Q: The target is an ester cyclase from an unclassified Amycolatopsis, with this sequence: MTPSEVHARLVELWTAGRFEEGLTYLDPDVVDHRGGTAGDHHGIDAWRAKWDEKADVAVTIEQNVADGEFSVNRYTSSGPGYAVTGMDMVRVRDGRVVEHWALMDVTARSAQLSARGT

The starting nanobody, numbered sequentially along its chain, is: QVQLVETGGGLVQAGGSLRLSCAASGNTSGIELMGWYRQAPGKQRELVAAISSGGRTVYADSVQGRFTISRDNAKNAVYLQMNSLTPEDTAVYFCNAAADVGGLFIVLKDYWGQGTQVTVSS

The two are predicted to dock like this:
């Protein structure tokens, strides 16, 4: 599978709440870079701990770009009263994600929730 | 998994100041956003201010320039300095923390404090 195909499969499985099947696409030593001061999360068990019940959040993939081992999705994340843009990147080796990055403007979500209440 | 405790509410005269504090405890890893919401009687809960782990802030229009949010990441604490208070600021103020619980996308799960009353008299 190409990096884009692995990335798209993960999106599909996450959307369906099929988390254990999704974990089979992760390297056991995967590194997840979440940004901010939260730091990196190391290993598949750290990732498994983050996959919980499916949240009331819908995700739409707006564009995908891939080069070499990397695939990037620009996405819209939406829930009650907000829709904000996010991006995530996977690095894929041997059909498995070995590194992941994610970014979202979390304060934009807060601003939209305030505007809804006026 | 995250507990929030607010302090600093009370009664104050119009034009006065208060400082709210909120400390997070429990599983505080992954807290990306902390902030304050308020709810006046008969009204919906509304955002007052929020601050990201990186220090980026957002304020409701009604408090811009009067309120200042700040954060101590080492203590998992957030503060709200409220100046030039008016009776329209009277509400229960709730501390909020949003933790990233996603493994692929950033997915925010909200945690809430029990609230602290702020009353601004004429």
């Amino acid at each position: 599978m190409t990096p884009s195909e692995v990335h798209a499969r993960l999106v599909e499985l996450w959307t369906a709440g099929r988390f254990e099947e999704g974990l089979t696409y992760l390297d056991p030593d995967v590194v997840d870079h979440r940004g901010g001061t939260a730091g990196d999360h190391h290993g598949i068990d750290a990732w498994r701990a983050k996959w919980d019940e499916k949240a009331d959040v819908a995700v739409t993939i707006e564009q995908n770009v891939a080069d070499g081992e990397f695939s990037v999705n620009r996405y819209t994340s939406s829930g009650p009263g907000y829709a904000v843009t996010g991006m995530d990147m996977v690095r894929v080796r041997d059909g498995r994600v070995v590194e992941h990055w994610a970014l979202m403007d979390v304060t934009a979500r807060s601003a939209q929730l305030s505007a809804r209440g006026t | 998994q995250v507990q929030l405790v607010e302090t600093g509410g009370g009664l104050v005269q119009a034009g006065g100041s208060l400082r709210l504090s909120c400390a997070a405890s429990g599983n505080t890893s992954g807290i990306e956003l902390m902030g304050w919401y308020r709810q006046a009687p008969g009204k919906q809960r509304e955002l007052v201010a929020a601050i990201s782990s990186g220090g980026r802030t957002v304020y409701a229009d009604s408090v811009q320039g009067r309120f200042t949010i700040s954060r101590d990441n080492a203590k998992n604490a957030v503060y709200l300095q409220m100046n030039s208070l008016t009776p329209e600021d009277t509400a229960v103020y709730f501390c909020n923390a949003a933790a990233d619980v996603g493994g692929l996308f950033i997915v925010l799960k909200d945690y809430w404090g029990q609230g602290t009353q702020v009353t601004v008299s004429s």

A: The structures and binding outcomes here are all predictions, with no measurements behind them.

Q: What does L104Q do in the binder's CDR3?

A: The modelled interaction stays about the same, so the starting design remains the current lead. Leucine touches target L10, V11 and W47, with backbone hydrogen bonds to R34 and H100. Glutamine gives up target V11 and R34 but hydrogen-bonds to W51 and the L10 backbone, which may compensate.

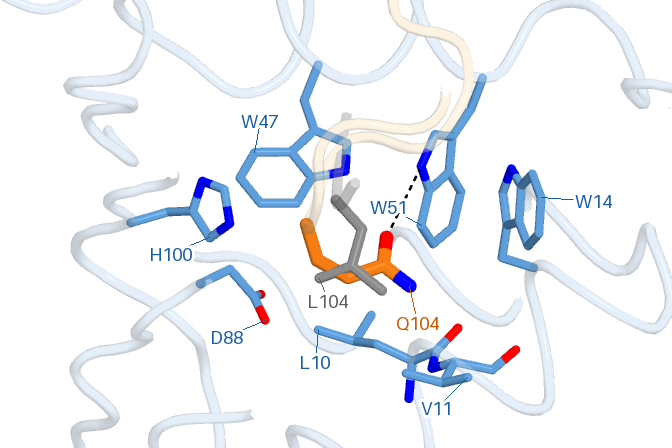
L104Q near target L10, W47 and W51, with the old side chain gray, the new one orange and target residues blue. Throughout, dashed lines are the polar contacts of just the one model drawn; only those that persist from model to model count as bonds in the text.

Q: And D100Y, also in CDR3?

A: It weakens the modelled interaction and is dropped. Aspartate forms a salt bridge with target R34, whereas tyrosine only rests against that arginine, suggesting that the negative charge matters.

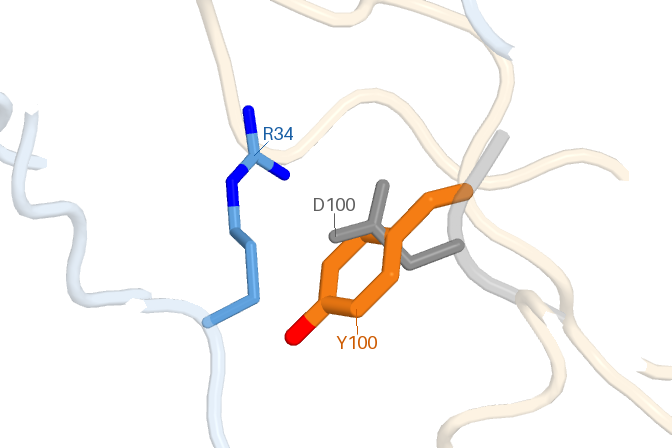
D100Y beside target R34.

Q: How does the design with L104W fare?

A: Its modelled interaction is essentially unchanged, and leucine stays. Tryptophan adds target W14, G22, L26 and W51 but loses V11 and the R34 backbone bond. This pocket seems to accept bulk without rewarding it.

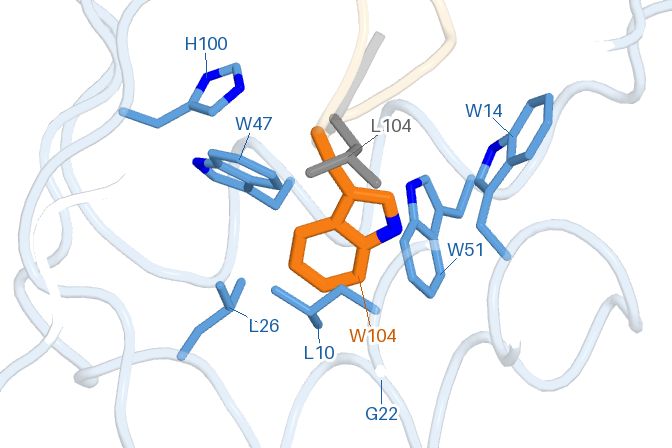
L104W among target W14, G22, L26 and W51.

Q: What about L108F, further along CDR3?

A: The modelled interaction holds steady, so the edit is not kept. Both side chains lie against target M104, V106 and R109, and either hydrophobic group appears adequate. A new backbone hydrogen bond to target Y82 brings no evident benefit.

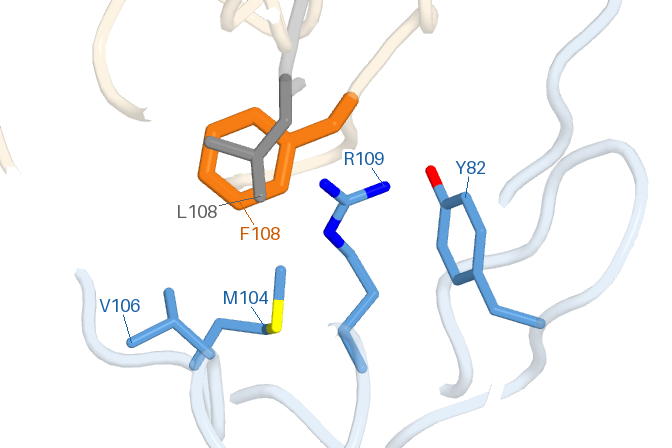
L108F with target Y82, M104, V106 and R109.

Q: What happens next door with V107D?

A: The modelled interaction gets stronger, and this design becomes the current lead. Valine touches target W14 and V57. Aspartate leaves W14, keeps V57, meets A55 and hydrogen-bonds to the D56 backbone. A polar group probably suits this target loop, although contacts also change at binder positions 104 to 106.

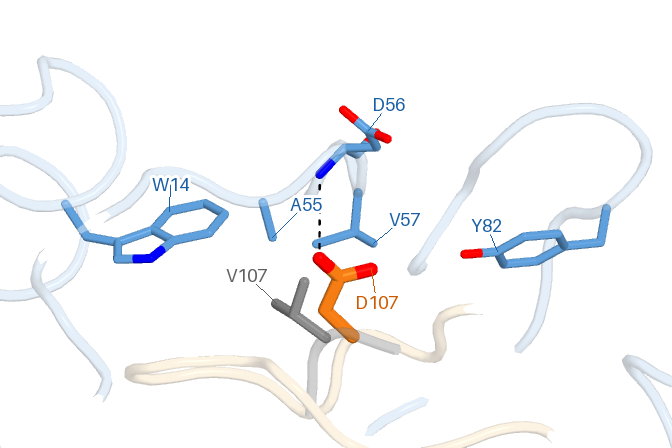
V107D near target W14, A55, D56 and V57.

Q: On that design, what does F105V do in CDR3?

A: The result is a weaker modelled interaction, so phenylalanine stays. Its ring sits among target V11, W14, V59, Y75 and D88. Valine loses V11, D88 and a backbone hydrogen bond to target R34, and is probably too small for this largely hydrophobic pocket.

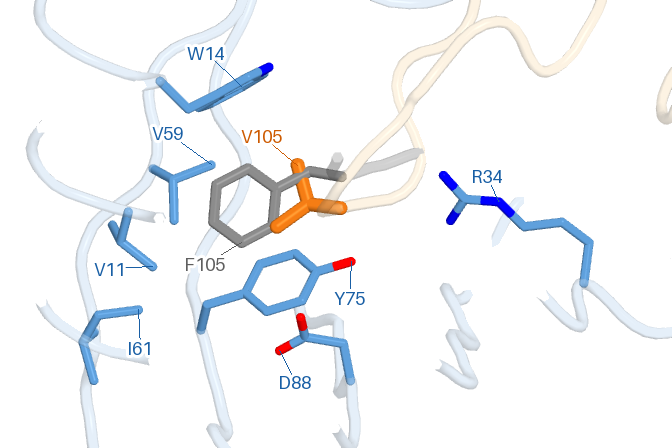
F105V among target V11, W14, V59, Y75 and D88.

Q: How does L104I compare?

A: The modelled interaction weakens, and the edit is discarded. In the current lead, leucine contacts target V11, W14, W47 and H100. Isoleucine trades W14 and H100 packing for L10 and W51, and the backbone bond moves from target R34 to H100. Branching next to the backbone may fit poorly here.

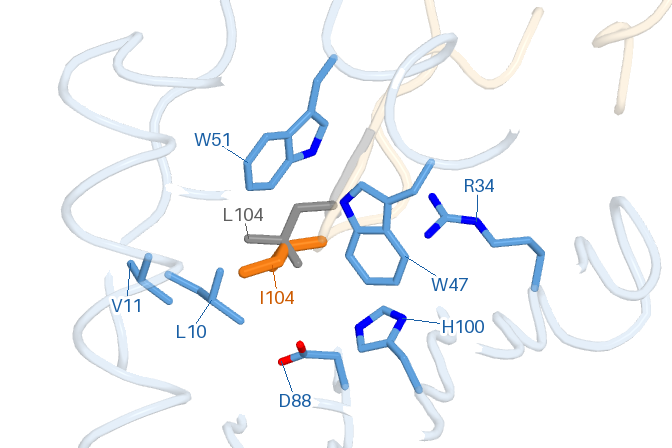
L104I with target L10, V11, W47, W51 and H100.

Q: And L104P?

A: The modelled interaction becomes much weaker, so leucine remains. Proline touches target L10 and V11 but misses W14 and W47, while binder G102 loses its backbone bond to target R34. Proline's constrained ring and missing amide hydrogen may distort the loop.

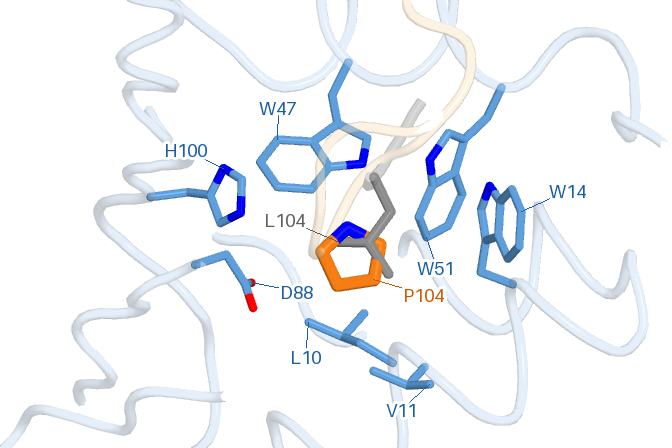
L104P near target L10, V11, W14 and W47.

Q: What does F105Y give?

A: There is little change in the modelled interaction, and the current lead stands. Tyrosine preserves phenylalanine's contacts and adds a hydrogen bond to target D88. The cost of removing water from the hydroxyl may offset that bond.

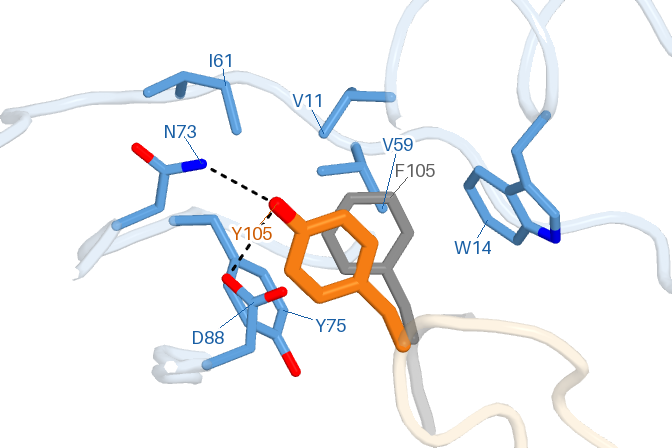
F105Y beside target W14, Y75 and D88.

Q: What about its neighbor, with I106Y?

A: This design has a weaker modelled interaction and is set aside. Tyrosine retains target A102, L103 and M104 and gains a backbone bond to Y75. However, binder L104 loses its bond to target R34, and binder F105 leaves target D88. The larger ring may displace its neighbors.

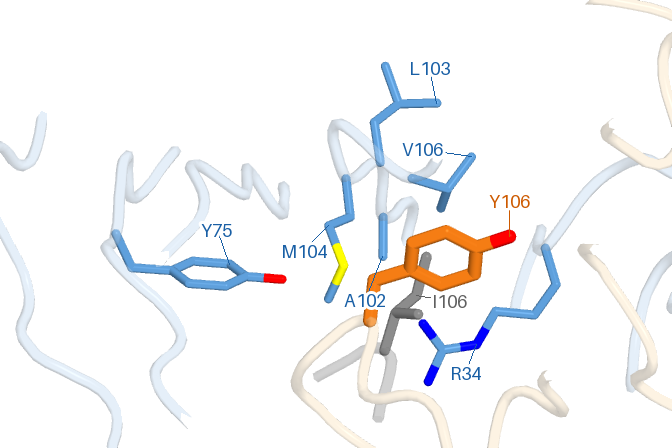
I106Y with target Y75, A102, L103 and M104.

Q: What follows from G102E, earlier in CDR3?

A: The modelled interaction gets weaker, so glycine stays. Glutamate hydrogen-bonds to target H41 and touches K50, but glycine's backbone bond to target R34 disappears. The loop may need glycine's small size or flexibility there.

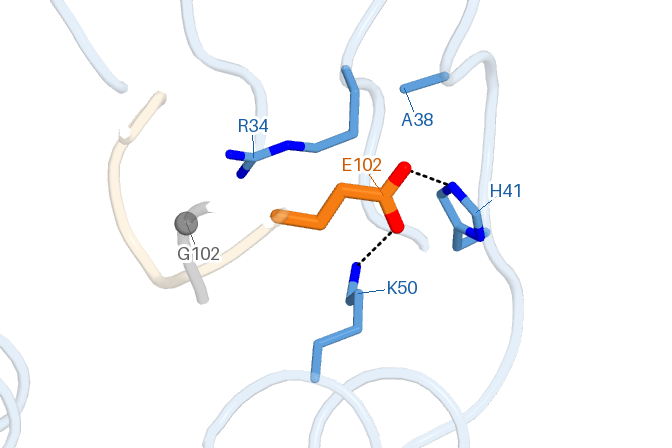
G102E near target R34, H41 and K50.

Q: In CDR1, what does L33V do?

A: It makes the modelled interaction much stronger, and the current lead now carries L33V/V107D. Both leucine and valine touch target V106, while binder framework residue L47 gains contact with target A111. A shorter side chain might let the binder settle against that helix, but these contacts do not explain so large a gain.

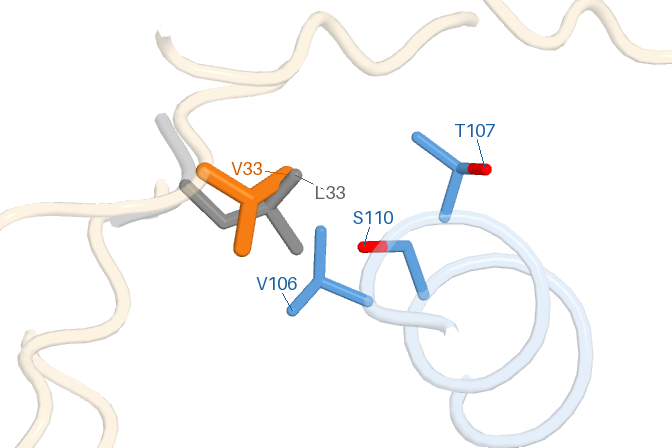
L33V beside target V106, T107 and S110.

Q: Back in CDR3, how does F105H fare?

A: The modelled interaction is about level, and phenylalanine is retained. Histidine loses target W14 but keeps V11, V59, Y75, D88 and the R34 backbone bond. Together with the tyrosine and valine results, this suggests that a flat aromatic ring is what counts.

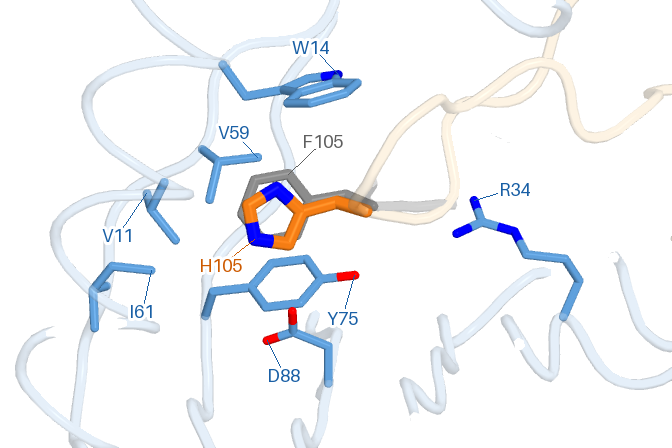
F105H among target V11, W14, V59, Y75 and D88.

Q: What is the effect of L104V?

A: The modelled interaction weakens sharply, and the edit is dropped. Valine exchanges leucine's packing partners for target L10 and W51, and binder I31 and E32 lose hydrogen bonds to target T37. As with isoleucine, branching near the backbone may be responsible, now with less reach. The target R34 bond goes too, but glutamine and tryptophan lose it without penalty.

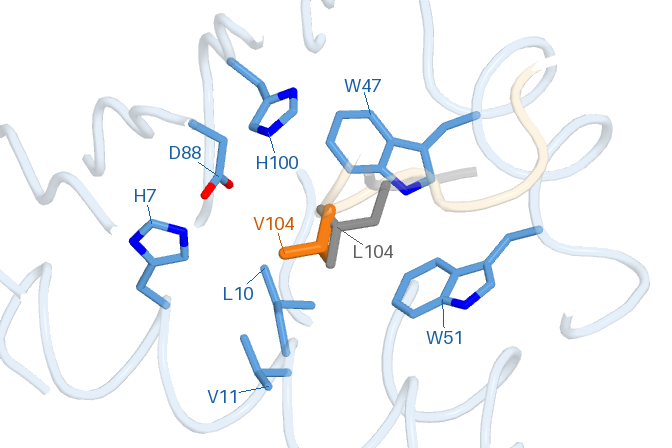
L104V near target L10, V11, W47 and W51.

Q: And L108Q?

A: The modelled interaction is far weaker, so leucine stays against target M104, V106 and R109. The glutamine design cannot be placed reliably on the target, leaving its contacts unknown. Since phenylalanine is tolerated, this patch probably needs a hydrophobic partner.

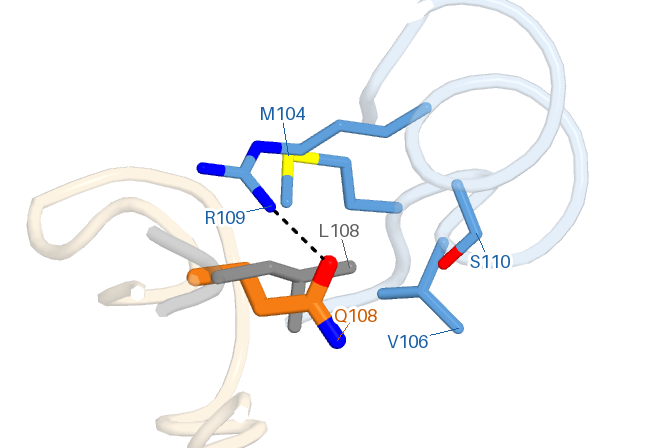
L108Q with target M104, V106 and R109.

Q: What does reversing a charge with D107R do?

A: It leaves the modelled interaction much the same, and aspartate carries forward. Both touch target V57. Arginine adds W14 and salt bridges to target E53 and D56, while nearby backbone bonds rearrange. Polarity may matter more here than the sign of the charge.

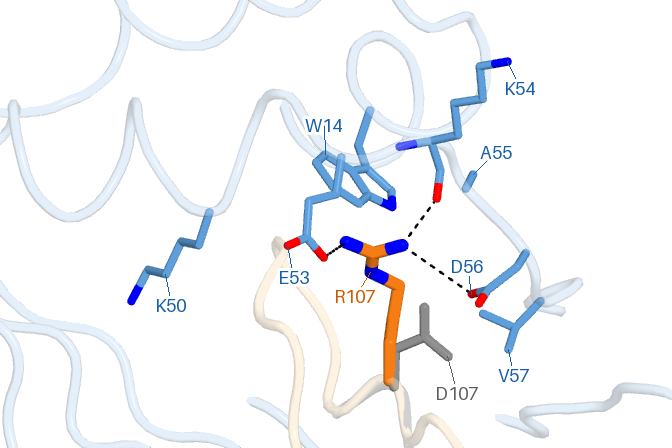
D107R near target W14, E53, D56 and V57.

Q: How about G102Y?

A: A much weaker modelled interaction results, and glycine remains. Tyrosine reaches target W14, E53 and A55, with backbone bonds to W14 and W51 replacing the one to R34. The binder also shifts on the target, which suggests that the original arrangement has no room for the ring.

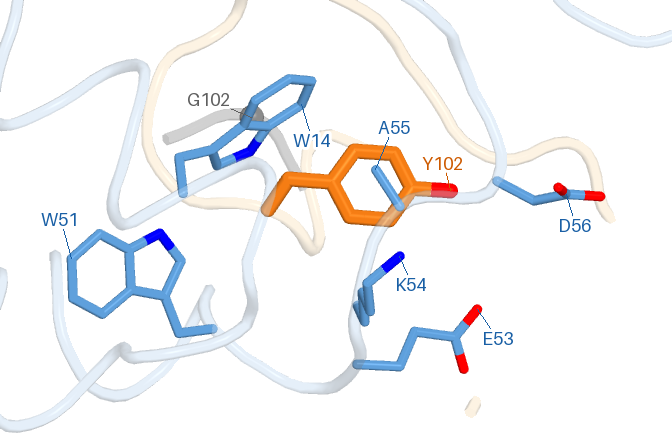
G102Y near target W14, W51, E53 and A55, with the old binder laid onto the new pose.

Q: What does E32M do in CDR1?

A: The modelled interaction hardly moves, so the edit is not adopted. Glutamate touches target G36 and hydrogen-bonds to the T37 and A38 backbones. Methionine instead lies against target R34 and V106, while binder S53 and N73 meet target G36 and T37, apparently an even trade.

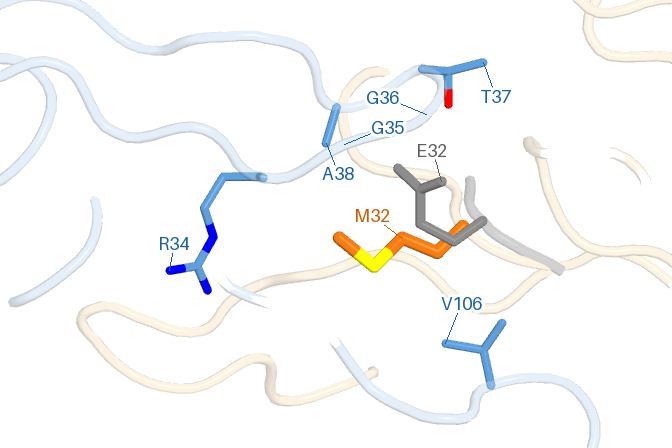
E32M with target R34, G36, T37, A38 and V106.

Q: Which design is best overall?

A: It is L33V/V107D, whose modelled interaction is much stronger than the starting design's. Its sequence is: QVQLVETGGGLVQAGGSLRLSCAASGNTSGIEVMGWYRQAPGKQRELVAAISSGGRTVYADSVQGRFTISRDNAKNAVYLQMNSLTPEDTAVYFCNAAADVGGLFIDLKDYWGQGTQVTVSS

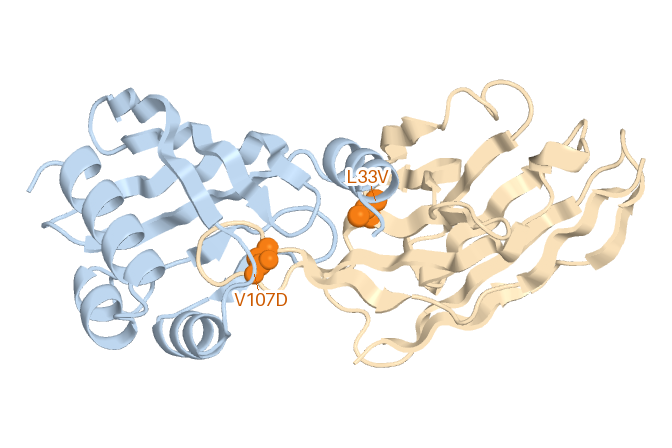
The final complex, with the target pale blue, the binder pale orange and the L33V/V107D side chains as orange spheres.

Q: What does this target want from a binder?

A: The predictions favor an interface carried by hydrophobic CDR3 residues. Binder position 104 suits leucine near target V11, W14 and W47, though glutamine and tryptophan are tolerated in the starting design. On the binder, 105 favors an aromatic ring, 106 isoleucine over tyrosine, and 108 leucine or phenylalanine.

Around that core, they favor binder D100 and G102 to engage target R34, a charged residue at binder 107 beside the target's A55 to V57 loop, and valine over leucine at binder 33. They argue against replacing the binder's D100 with tyrosine, adding bulk at 102, putting proline, valine or isoleucine at 104, shrinking 105 to valine or making 108 polar. Extra contacts alone do not reliably strengthen predicted binding.